# A nanobody against a halobacterial DUF7124 protein

## The target and its site

The target was a DUF7124 domain-containing protein from Halobacteria, and the binder was a nanobody of 124 residues. All structures and binding outcomes described here were predicted by computation, not measured.

Target sequence: MTLVFRAAALAELSDPPAAVEDANRWTRYVGIVADESPTALLAELDRRDVAVDFVGEDPIADLASVRQRFPTERHVFVGRSDEDRRTARSLGLEFLPLSEAAEKAGWARHSKE

Starting nanobody: DVQLVESGGGLVQPGGSLRLSCAASGFTFSDYAMGWFRQAPGKEREFIGAIKSTRISKYYAVSEKGRFTISRDNSKNTLYLQMNSLRPEDTAVYYCAASSSSILSRRPEIYDYWGQGTLVTVSS

Co-folded model of the target and the binder:
């Protein structure tokens, strides 16, 4: 499986590096996409010694590249909006809401709105 | 015709520094993501770092711990790798790679073009 996080969705978790580290244990490829460089998140991952397999700054082009280049049976986009869902489906990826991913994997979310 | 030509390799003592260059031709350099990899004898190819041109986005392997710095000069169609505090385990053939993909990746699968490599030997 290839798992792709929208960076803004990861920001809803209390400990994004811990979630990425956990995903690396059960996923073949893990990546992050955002509308612009997620510099702060990447710096935090680096400080925590947590690797990702790829990063992207143009989600539509990035998800298409992921679908084309990573030879796994499943390509899953983890996001938070209806637009994220439509984008994933239009590009042939499965969509998973961050809230569902967090519940299934045991990733803590921020409790405050 | 796409060419990537690495240079600057050689013999260096532990604790020393080297700067590698990769001269690119045959494509619009500023449109491509560029990466550095290395391969020691008997080991798998290892990612060092990658860089995009338009928004200074960089991605480094965790194992580098700030010893290596990747940069590029689009006016010269050249990619650079500055290596400091070199150790014997840094001995490898160093490869430059280019990708038309929209993503930065440590995975060799996304790179379309590769150089022939330049040998770096760190000898006690």
């Amino acid at each position: 499986m290839t798992l792709v996080f929208r960076a803004a969705a990861l920001a809803e978790l209390s400990d994004p590096p811990a979630a990425v580290e956990d995903a690396n244990r059960w996923t073949r490829y893990v990546g992050i996409v955002a509308d612009e460089s997620p510099t702060a998140l990447l710096a935090e991952l680096d400080r925590r010694d947590v690797a990702v397999d790829f990063v992207g700054e143009d989600p539509i082009a990035d998800l298409a590249s992921v679908r084309q280049r990573f030879p796994t049976e499943r390509h899953v986009f983890v996001g938070r909006s209806d637009e994220d869902r439509r984008t994933a489906r239009s590009l042939g990826l499965e969509f998973l809401p961050l809230s569902e991913a967090a519940e299934k994997a045991g990733w803590a979310r921020h409790s405050k709105e | 015709d796409v060419q990537l030509v690495e240079s600057g390799g050689g013999l260096v003592q532990p604790g020393g520094s080297l700067r590698l260059s990769c001269a690119a031709s045959g494509f619009t350099f500023s449109d491509y993501a560029m990466g550095w990899f290395r391969q020691a004898p008997g080991k798998e190819r290892e990612f060092i770092g990658a860089i995009k041109s338009t928004r200074i986005s960089k991605y480094y392997a965790v194992s580098e711990k700030g010893r290596f710095t990747i940069s590029r000069d689009n006016s010269k169609n050249t990619l650079y790798l500055q290596m400091n505090s070199l150790r014997p385990e840094d001995t490898a053939v160093y490869y430059c790679a280019a990708s038309s993909s929209s993503i930065l990746s440590r995975r060799p699968e996304i790179y379309d073009y590769w150089g022939q490599g330049t040998l770096v030997t760190v000898s006690s």

Numbering runs sequentially along each chain and follows no antibody scheme.

The site included an extended stretch of target chain from V52 to E57, ending in a short strand and loop, and a helix bearing A61, D62, S65 and R69. Target Y29, F54 and F70 supplied aromatic surface. The nanobody met the site mainly through its CDR3 loop, with CDR2 alongside. Each mutant was made from, and compared with, the incumbent, the best design up to that point.

## CDR3 along the helix and strand

What S101D and S102D in CDR3 did to predicted binding was weaken it greatly. Binder S101 had rested against target R69, while S102 hydrogen-bonded to target D62, S65 and the helix backbone. The mutant could not be placed reliably. A carboxylate beside D62 may have been repelled, although the two substitutions were not separated.

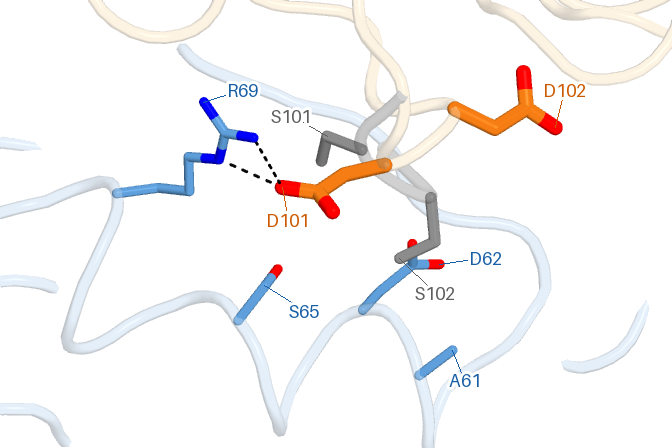
S102D and S101D near target A61, D62, S65 and R69, with old side chains gray, new ones orange and target residues blue. Throughout, dashed lines are the polar contacts of just the one model drawn; a bond that most other predictions lack is treated as absent in the text.

When Y59M and S102L were engineered into the binder, the target was predicted to find it a far looser partner. Methionine lacks the hydroxyl with which Y59, in CDR2, had reached the backbone of target V52, and leucine cannot reproduce the serine's hydrogen bonds to the helix. No dependable complex emerged, and either loss could have been responsible.

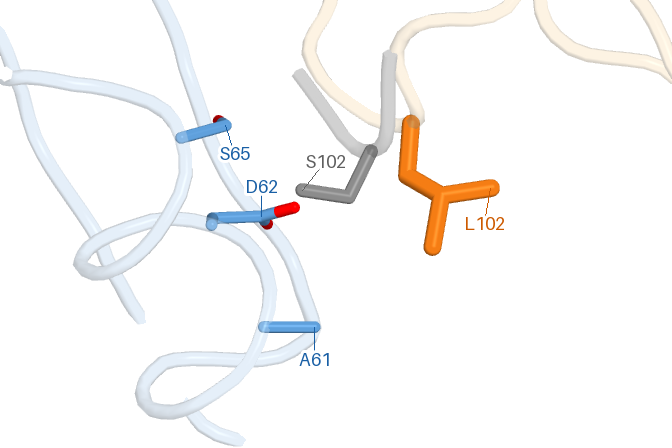
S102L beside target A61, D62 and S65.

The computed effect of L104F with R106L was that binding became much weaker. These CDR3 residues had paired backbone to backbone with target V55 and D53, respectively, and R106 also formed a salt bridge with D53. Leucine offers that acid no counter-charge, a plausible cost, but the mutant's position was too uncertain to show what either new side chain did.

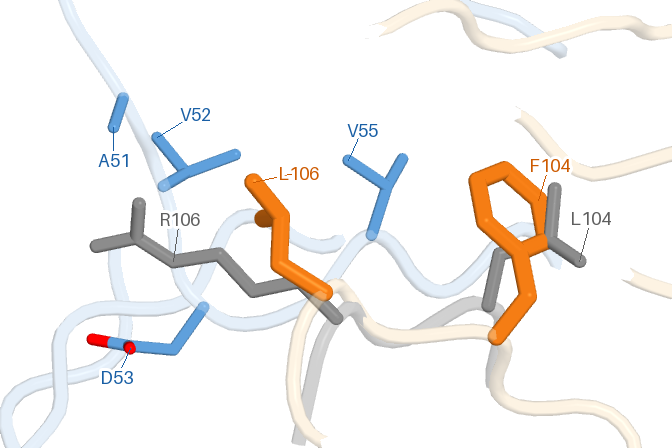
R106L and L104F with target A51, V52, D53 and V55.

Introducing S102H and S105W brought a steep decline in predicted binding. Binder S102 had fitted against the helix, and S105 had touched target F54 while hydrogen-bonding to the D53 backbone. No convincing arrangement was found with rings in their place, perhaps because these close approaches left room only for small residues.

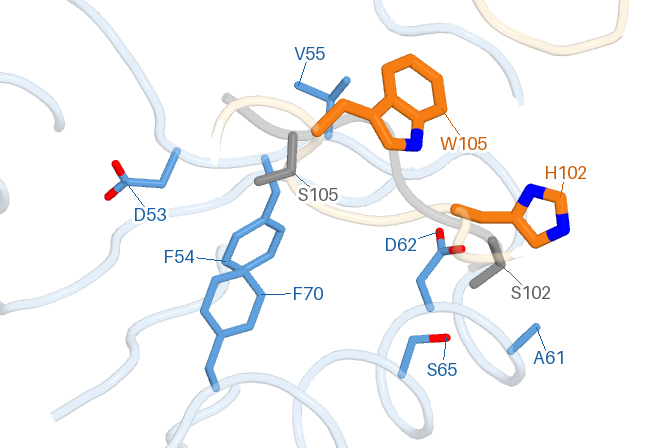
S102H and S105W laid onto the earlier pose, among target D53, F54, D62, S65 and F70.

When the L104M and S105K mutant was examined, the predicted result was a heavy loss of binding relative to the incumbent. The original residues had held the target backbone at V55 and D53, whereas the mutant had no well-defined placement. Lysine might seem suited to an acidic target, but its long, charged side chain may have fitted poorly beside target F54. The starting design remained the incumbent.

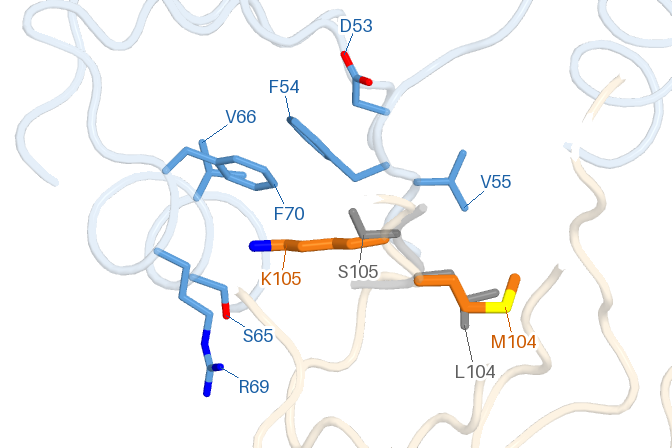
S105K and L104M laid onto the earlier pose, near target D53, F54, V55 and F70.

## The aromatic patch and its neighbouring strand

For predicted binding, I103F with I110T was beneficial. Binder I103 had lain against target F54, D62 and F70, and phenylalanine kept those neighbours while also reaching R69. Binder T110 preserved the isoleucine's contact with target F70 and its backbone hydrogen bond to R69. Nearby, binder S101 gained a hydrogen bond to R69, and S105 lost touch with F54. The larger ring plausibly filled the aromatic patch better, though T110 may have contributed. Both substitutions were carried forward.

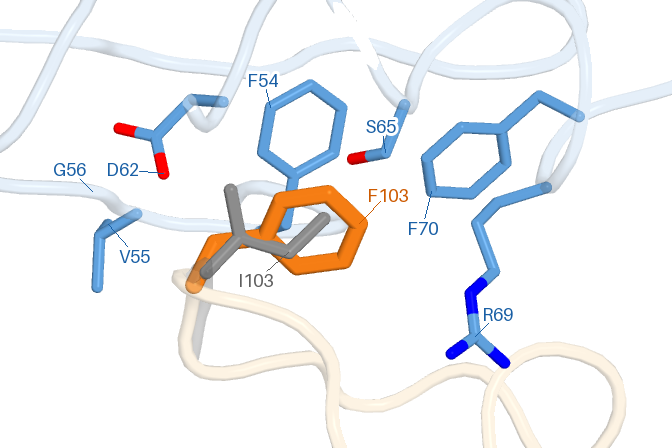
I103F among target F54, D62, R69 and F70.

What F103T and L104I did to modelled binding was weaken it severely. Threonine put a small, polar side chain where the ring had met target F54 and F70, and isoleucine added a branch close to the backbone that paired with target V55. The mutant docked in no trustworthy way, so lost aromatic packing was only a likely explanation.

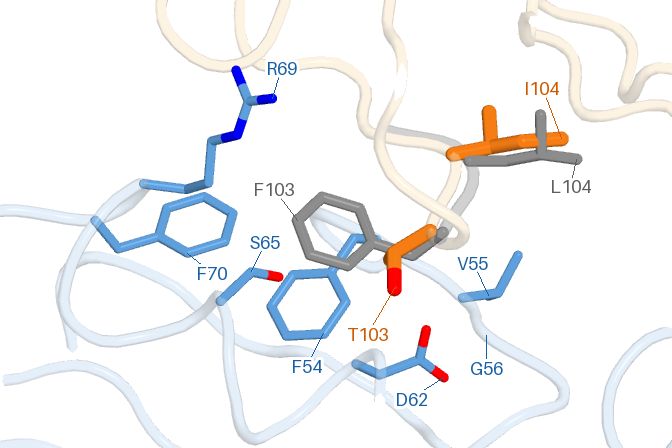
F103T and L104I laid onto the earlier pose, with target F54, V55, D62, R69 and F70.

The expected effect of S99N with L104I was that binding became weaker. Binder N99 only grazed target R69, as the serine had, and I104 kept the backbone bond to target V55. Binder R107 lost its contact with target F70, but the contacts otherwise explained little. Because L104I appeared here with a milder penalty, F103T probably accounted for much of the preceding loss.

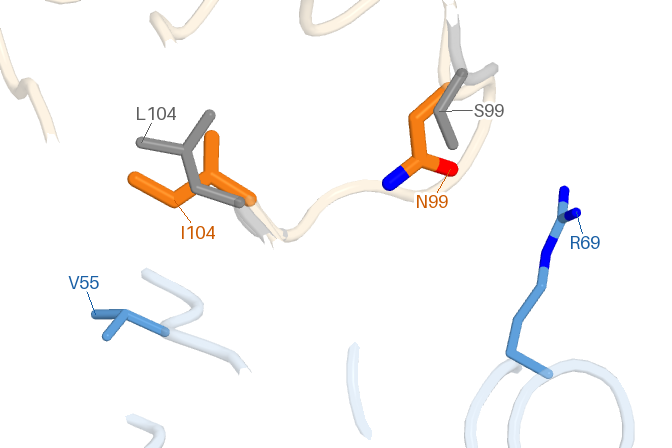
L104I and S99N with target V55 and R69.

## Polar contacts at target D53, D62 and R69

With S105E and R106K built in, the nanobody was predicted to be a much looser partner. Glutamate brought negative charge to a position that had bonded to the backbone of the acidic target D53. Lysine kept the charge of R106 but lacked its guanidinium group, which can engage both D53 and the backbone of target V52. Either change may have mattered, as no reliable complex was obtained.

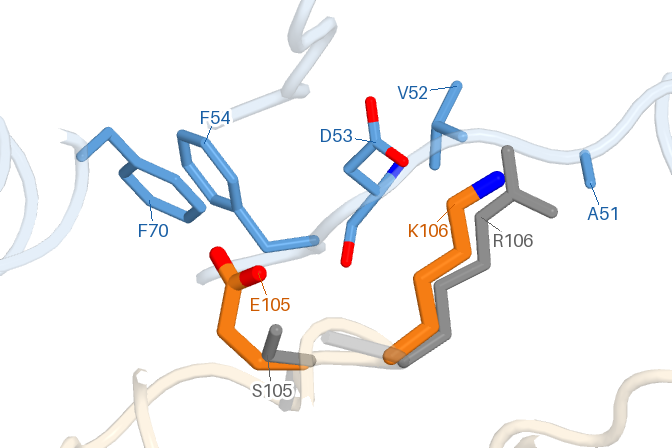
R106K and S105E laid onto the earlier pose, beside target V52, D53 and F54.

Introducing S100Q and S102N produced a large decline in computed binding. Binder S100 had hydrogen-bonded to target R69, which glutamine merely brushed. Asparagine at 102 gave up the serine's bonds to target D62 for glancing contact with D58, A61 and D62. Both replacements were polar, which suggested that reach and geometry mattered as well as the ability to form hydrogen bonds.

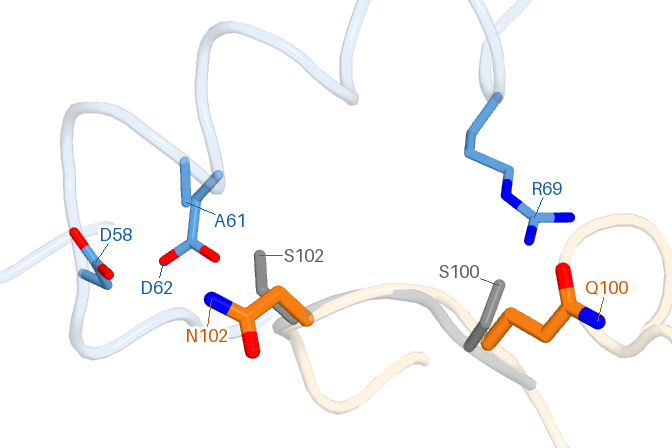
S102N and S100Q near target D58, A61, D62 and R69.

For the S100D and S105G mutant, the modelled result was a large loss of binding against the incumbent. Aspartate could in principle have paired with target R69, the partner of binder S100, but no settled structure supported this. Glycine removed the hydroxyl that had met the backbone of target D53, and may also have made the loop too flexible.

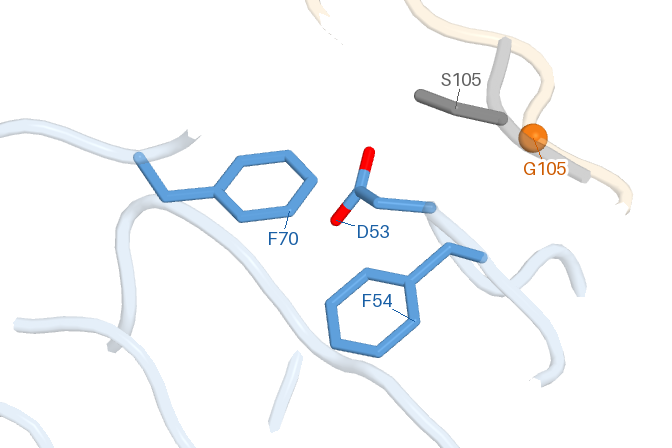
S105G beside target D53, F54 and F70.

## CDR2 and the centre of CDR3

For predicted binding to the target, Y59F with S101W was very harmful. Binder F59 lay along target V52 to V55 but lacked the tyrosine's hydrogen bond to the V52 backbone. Binder W101 spread over target S65, Q68 and R69, while the hydrogen bonds to R69 from binder positions 100, 101 and 110 disappeared. The added packing apparently did not repay the lost polar contacts.

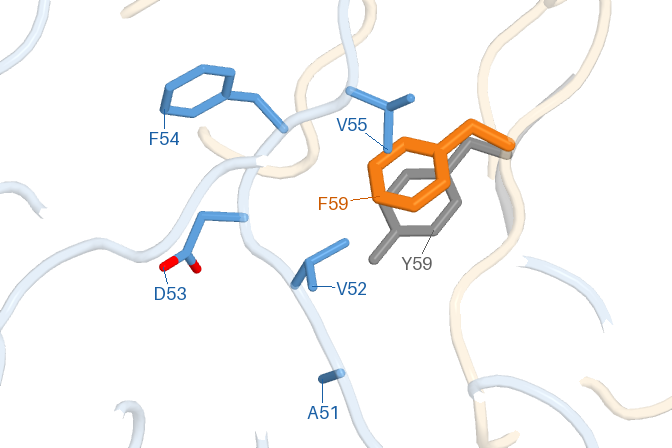
Y59F against target A51, V52, D53, F54 and V55.

What I56Y and L104D did to computed binding was reduce it sharply. Binder I56, in CDR2, had touched target E57, and L104 had paired with the backbone of target V55. The mutant's orientation was left unresolved. Aspartate generally favors strand geometry less than leucine and would add charge near an acidic surface, although the bulkier tyrosine could also have interfered.

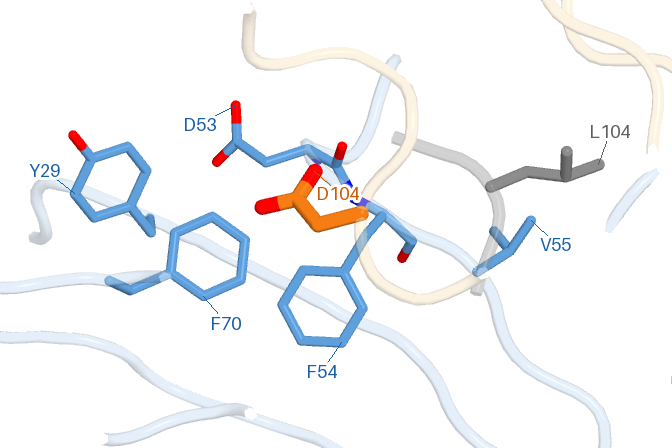
L104D laid onto the earlier pose, near target Y29, D53, F54, V55 and F70.

Once S102D and F103I were engineered in, the target was expected to find the nanobody a far looser partner. Binder D102 scarcely reached target D62, and I103 retained only F54 among the ring's neighbours. New contacts elsewhere, including a salt bridge from binder K52 to target D62, did not compensate. Isoleucine had packed more widely in the starting design, so repulsion between the aspartates may have displaced this part of CDR3.

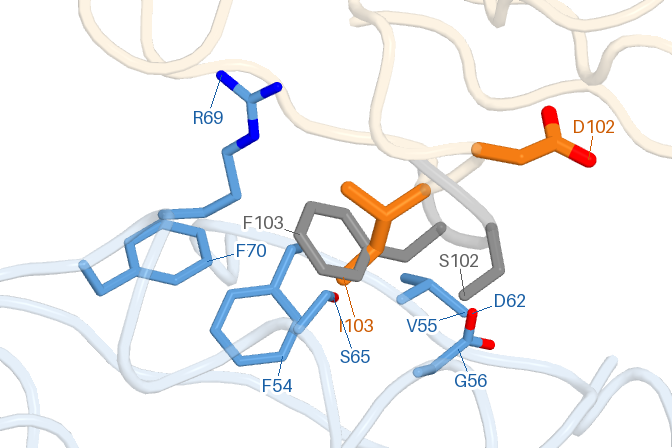
F103I and S102D among target F54, D62, S65, R69 and F70.

The predicted effect of F103N with R107W was much weaker binding. The nanobody shifted on the target: N103 left the aromatic patch to hydrogen-bond with target D46 and the backbone of V50 and V52. Binder R107 had formed a salt bridge with target D53, whereas W107 lay by E36, S37, P38, V55 and E57. Removing a hydrophobic anchor and a charge pair together probably cost the loop its register.

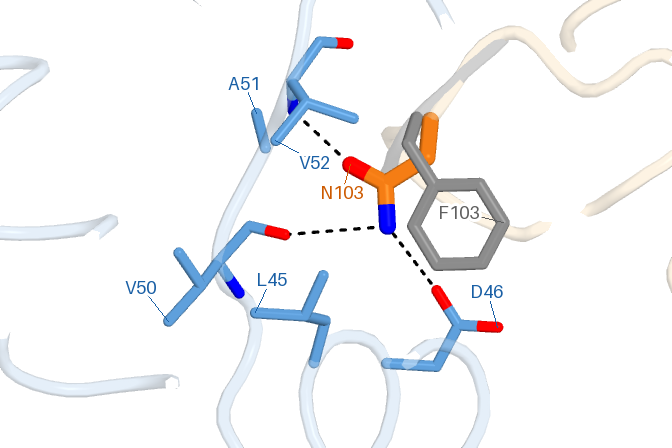
F103N with the old binder laid onto the new pose, near target D46, V50, A51 and V52.

## The flanks of the site

Introducing I56Y and S101W gave a large drop in modelled binding. Binder Y56 lost the isoleucine's contact with target E57 and found no lasting replacement. Tryptophan again traded the serine's hydrogen bond for packing against target S65 and R69, and binder S100 again lost its bond to R69. Binder R107 and E109 also gave up packing with target F70 and Y29, respectively. The recurrence suggested that bulk at 101 disturbed its neighbours.

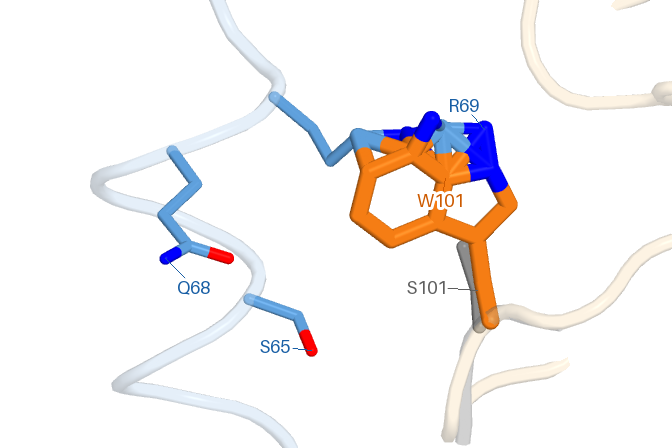
S101W against target S65, Q68 and R69.

Binding was next examined for S99D with R107I, and the prediction was a loss relative to the incumbent. Binder D99 gained a salt bridge to target R69, while I107 stayed against target Y29, D53 and F70 but forfeited the salt bridge to D53. Binder I56 gained some packing, but hydrogen bonds from S101, S105 and E109 vanished. The new charge pair seemed a poor exchange for the old network.

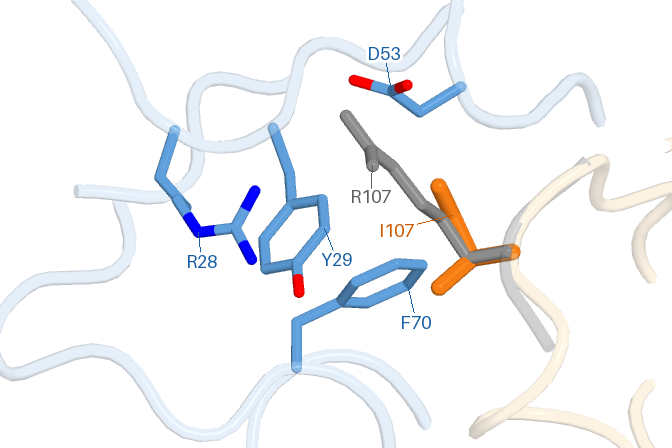
R107I beside target R28, Y29, D53 and F70.

For computed binding, R55G with S101A was beneficial. In CDR2, glycine gave up the arginine's salt bridge to target E57, and binder K52 came to rest against that glutamate. Alanine exchanged a hydrogen bond to target R69 for simple packing. Binder S102 gained a backbone hydrogen bond to target S65, while R107 lost contact with F70. These contacts did not clearly explain the gain, though smaller residues may have let the loops settle better. Both substitutions entered the incumbent.

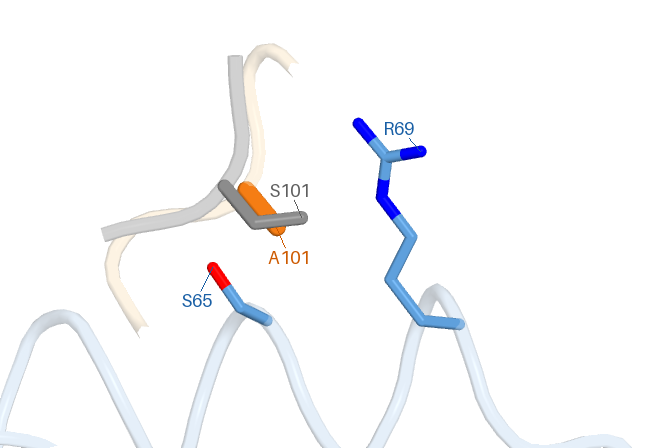
S101A beside target S65 and R69.

What S57R and R106H did to predicted binding was weaken it greatly. Binder S57 had hydrogen-bonded to target E57, and arginine might have offered a salt bridge, but no credible complex was found. Histidine is shorter than arginine and mostly uncharged, so it probably could not maintain the hold of R106 on target V52 and D53. The incumbent was retained.

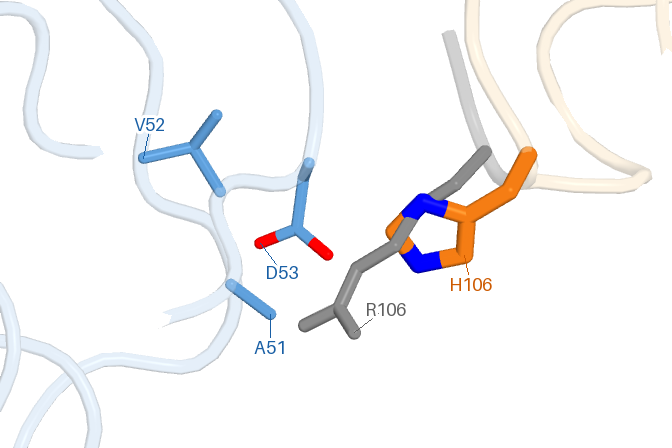
R106H near target A51, V52 and D53.

## The interface as a whole

The best design carried R55G, S101A, I103F and I110T. It was predicted to bind far better than the starting nanobody, with a confidently modelled interface.

Final nanobody: DVQLVESGGGLVQPGGSLRLSCAASGFTFSDYAMGWFRQAPGKEREFIGAIKSTGISKYYAVSEKGRFTISRDNSKNTLYLQMNSLRPEDTAVYYCAASSASFLSRRPETYDYWGQGTLVTVSS

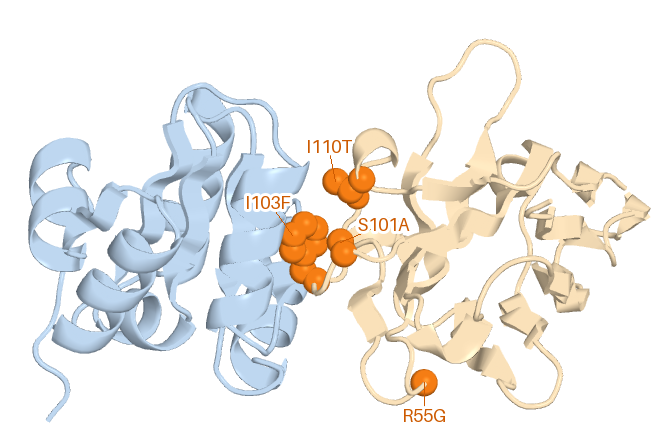
The whole final complex, with the target pale blue, the binder pale orange and side chains that differ from the start as orange spheres.

Because substitutions always came in pairs, preferences at single positions remained inferences. The predictions favored an interface carried by binder residues 102 to 107. Serine at 102 hydrogen-bonded to the target helix at D62 and S65, and an aromatic ring at 103 lay among target F54, V66, R69 and F70. Leucine at 104 and serine at 105 held the target backbone, while arginines at 106 and 107 paired with target D53. Every mutant that replaced S102, L104, S105, R106 or R107 fared worse, even when the replacement was conservative.

Around this core, the predictions favored small residues at binder positions 100 and 101 beside target R69, with a hydroxyl retained at 100. They also favored keeping the hydroxyls of binder S57 and Y59 for target E57 and the V52 backbone, and they accommodated glycine at 55 and threonine at 110. They argued against acidic residues at 102, 104 or 105, bulky ones at 101, 102 or 105, and small polar ones at 103.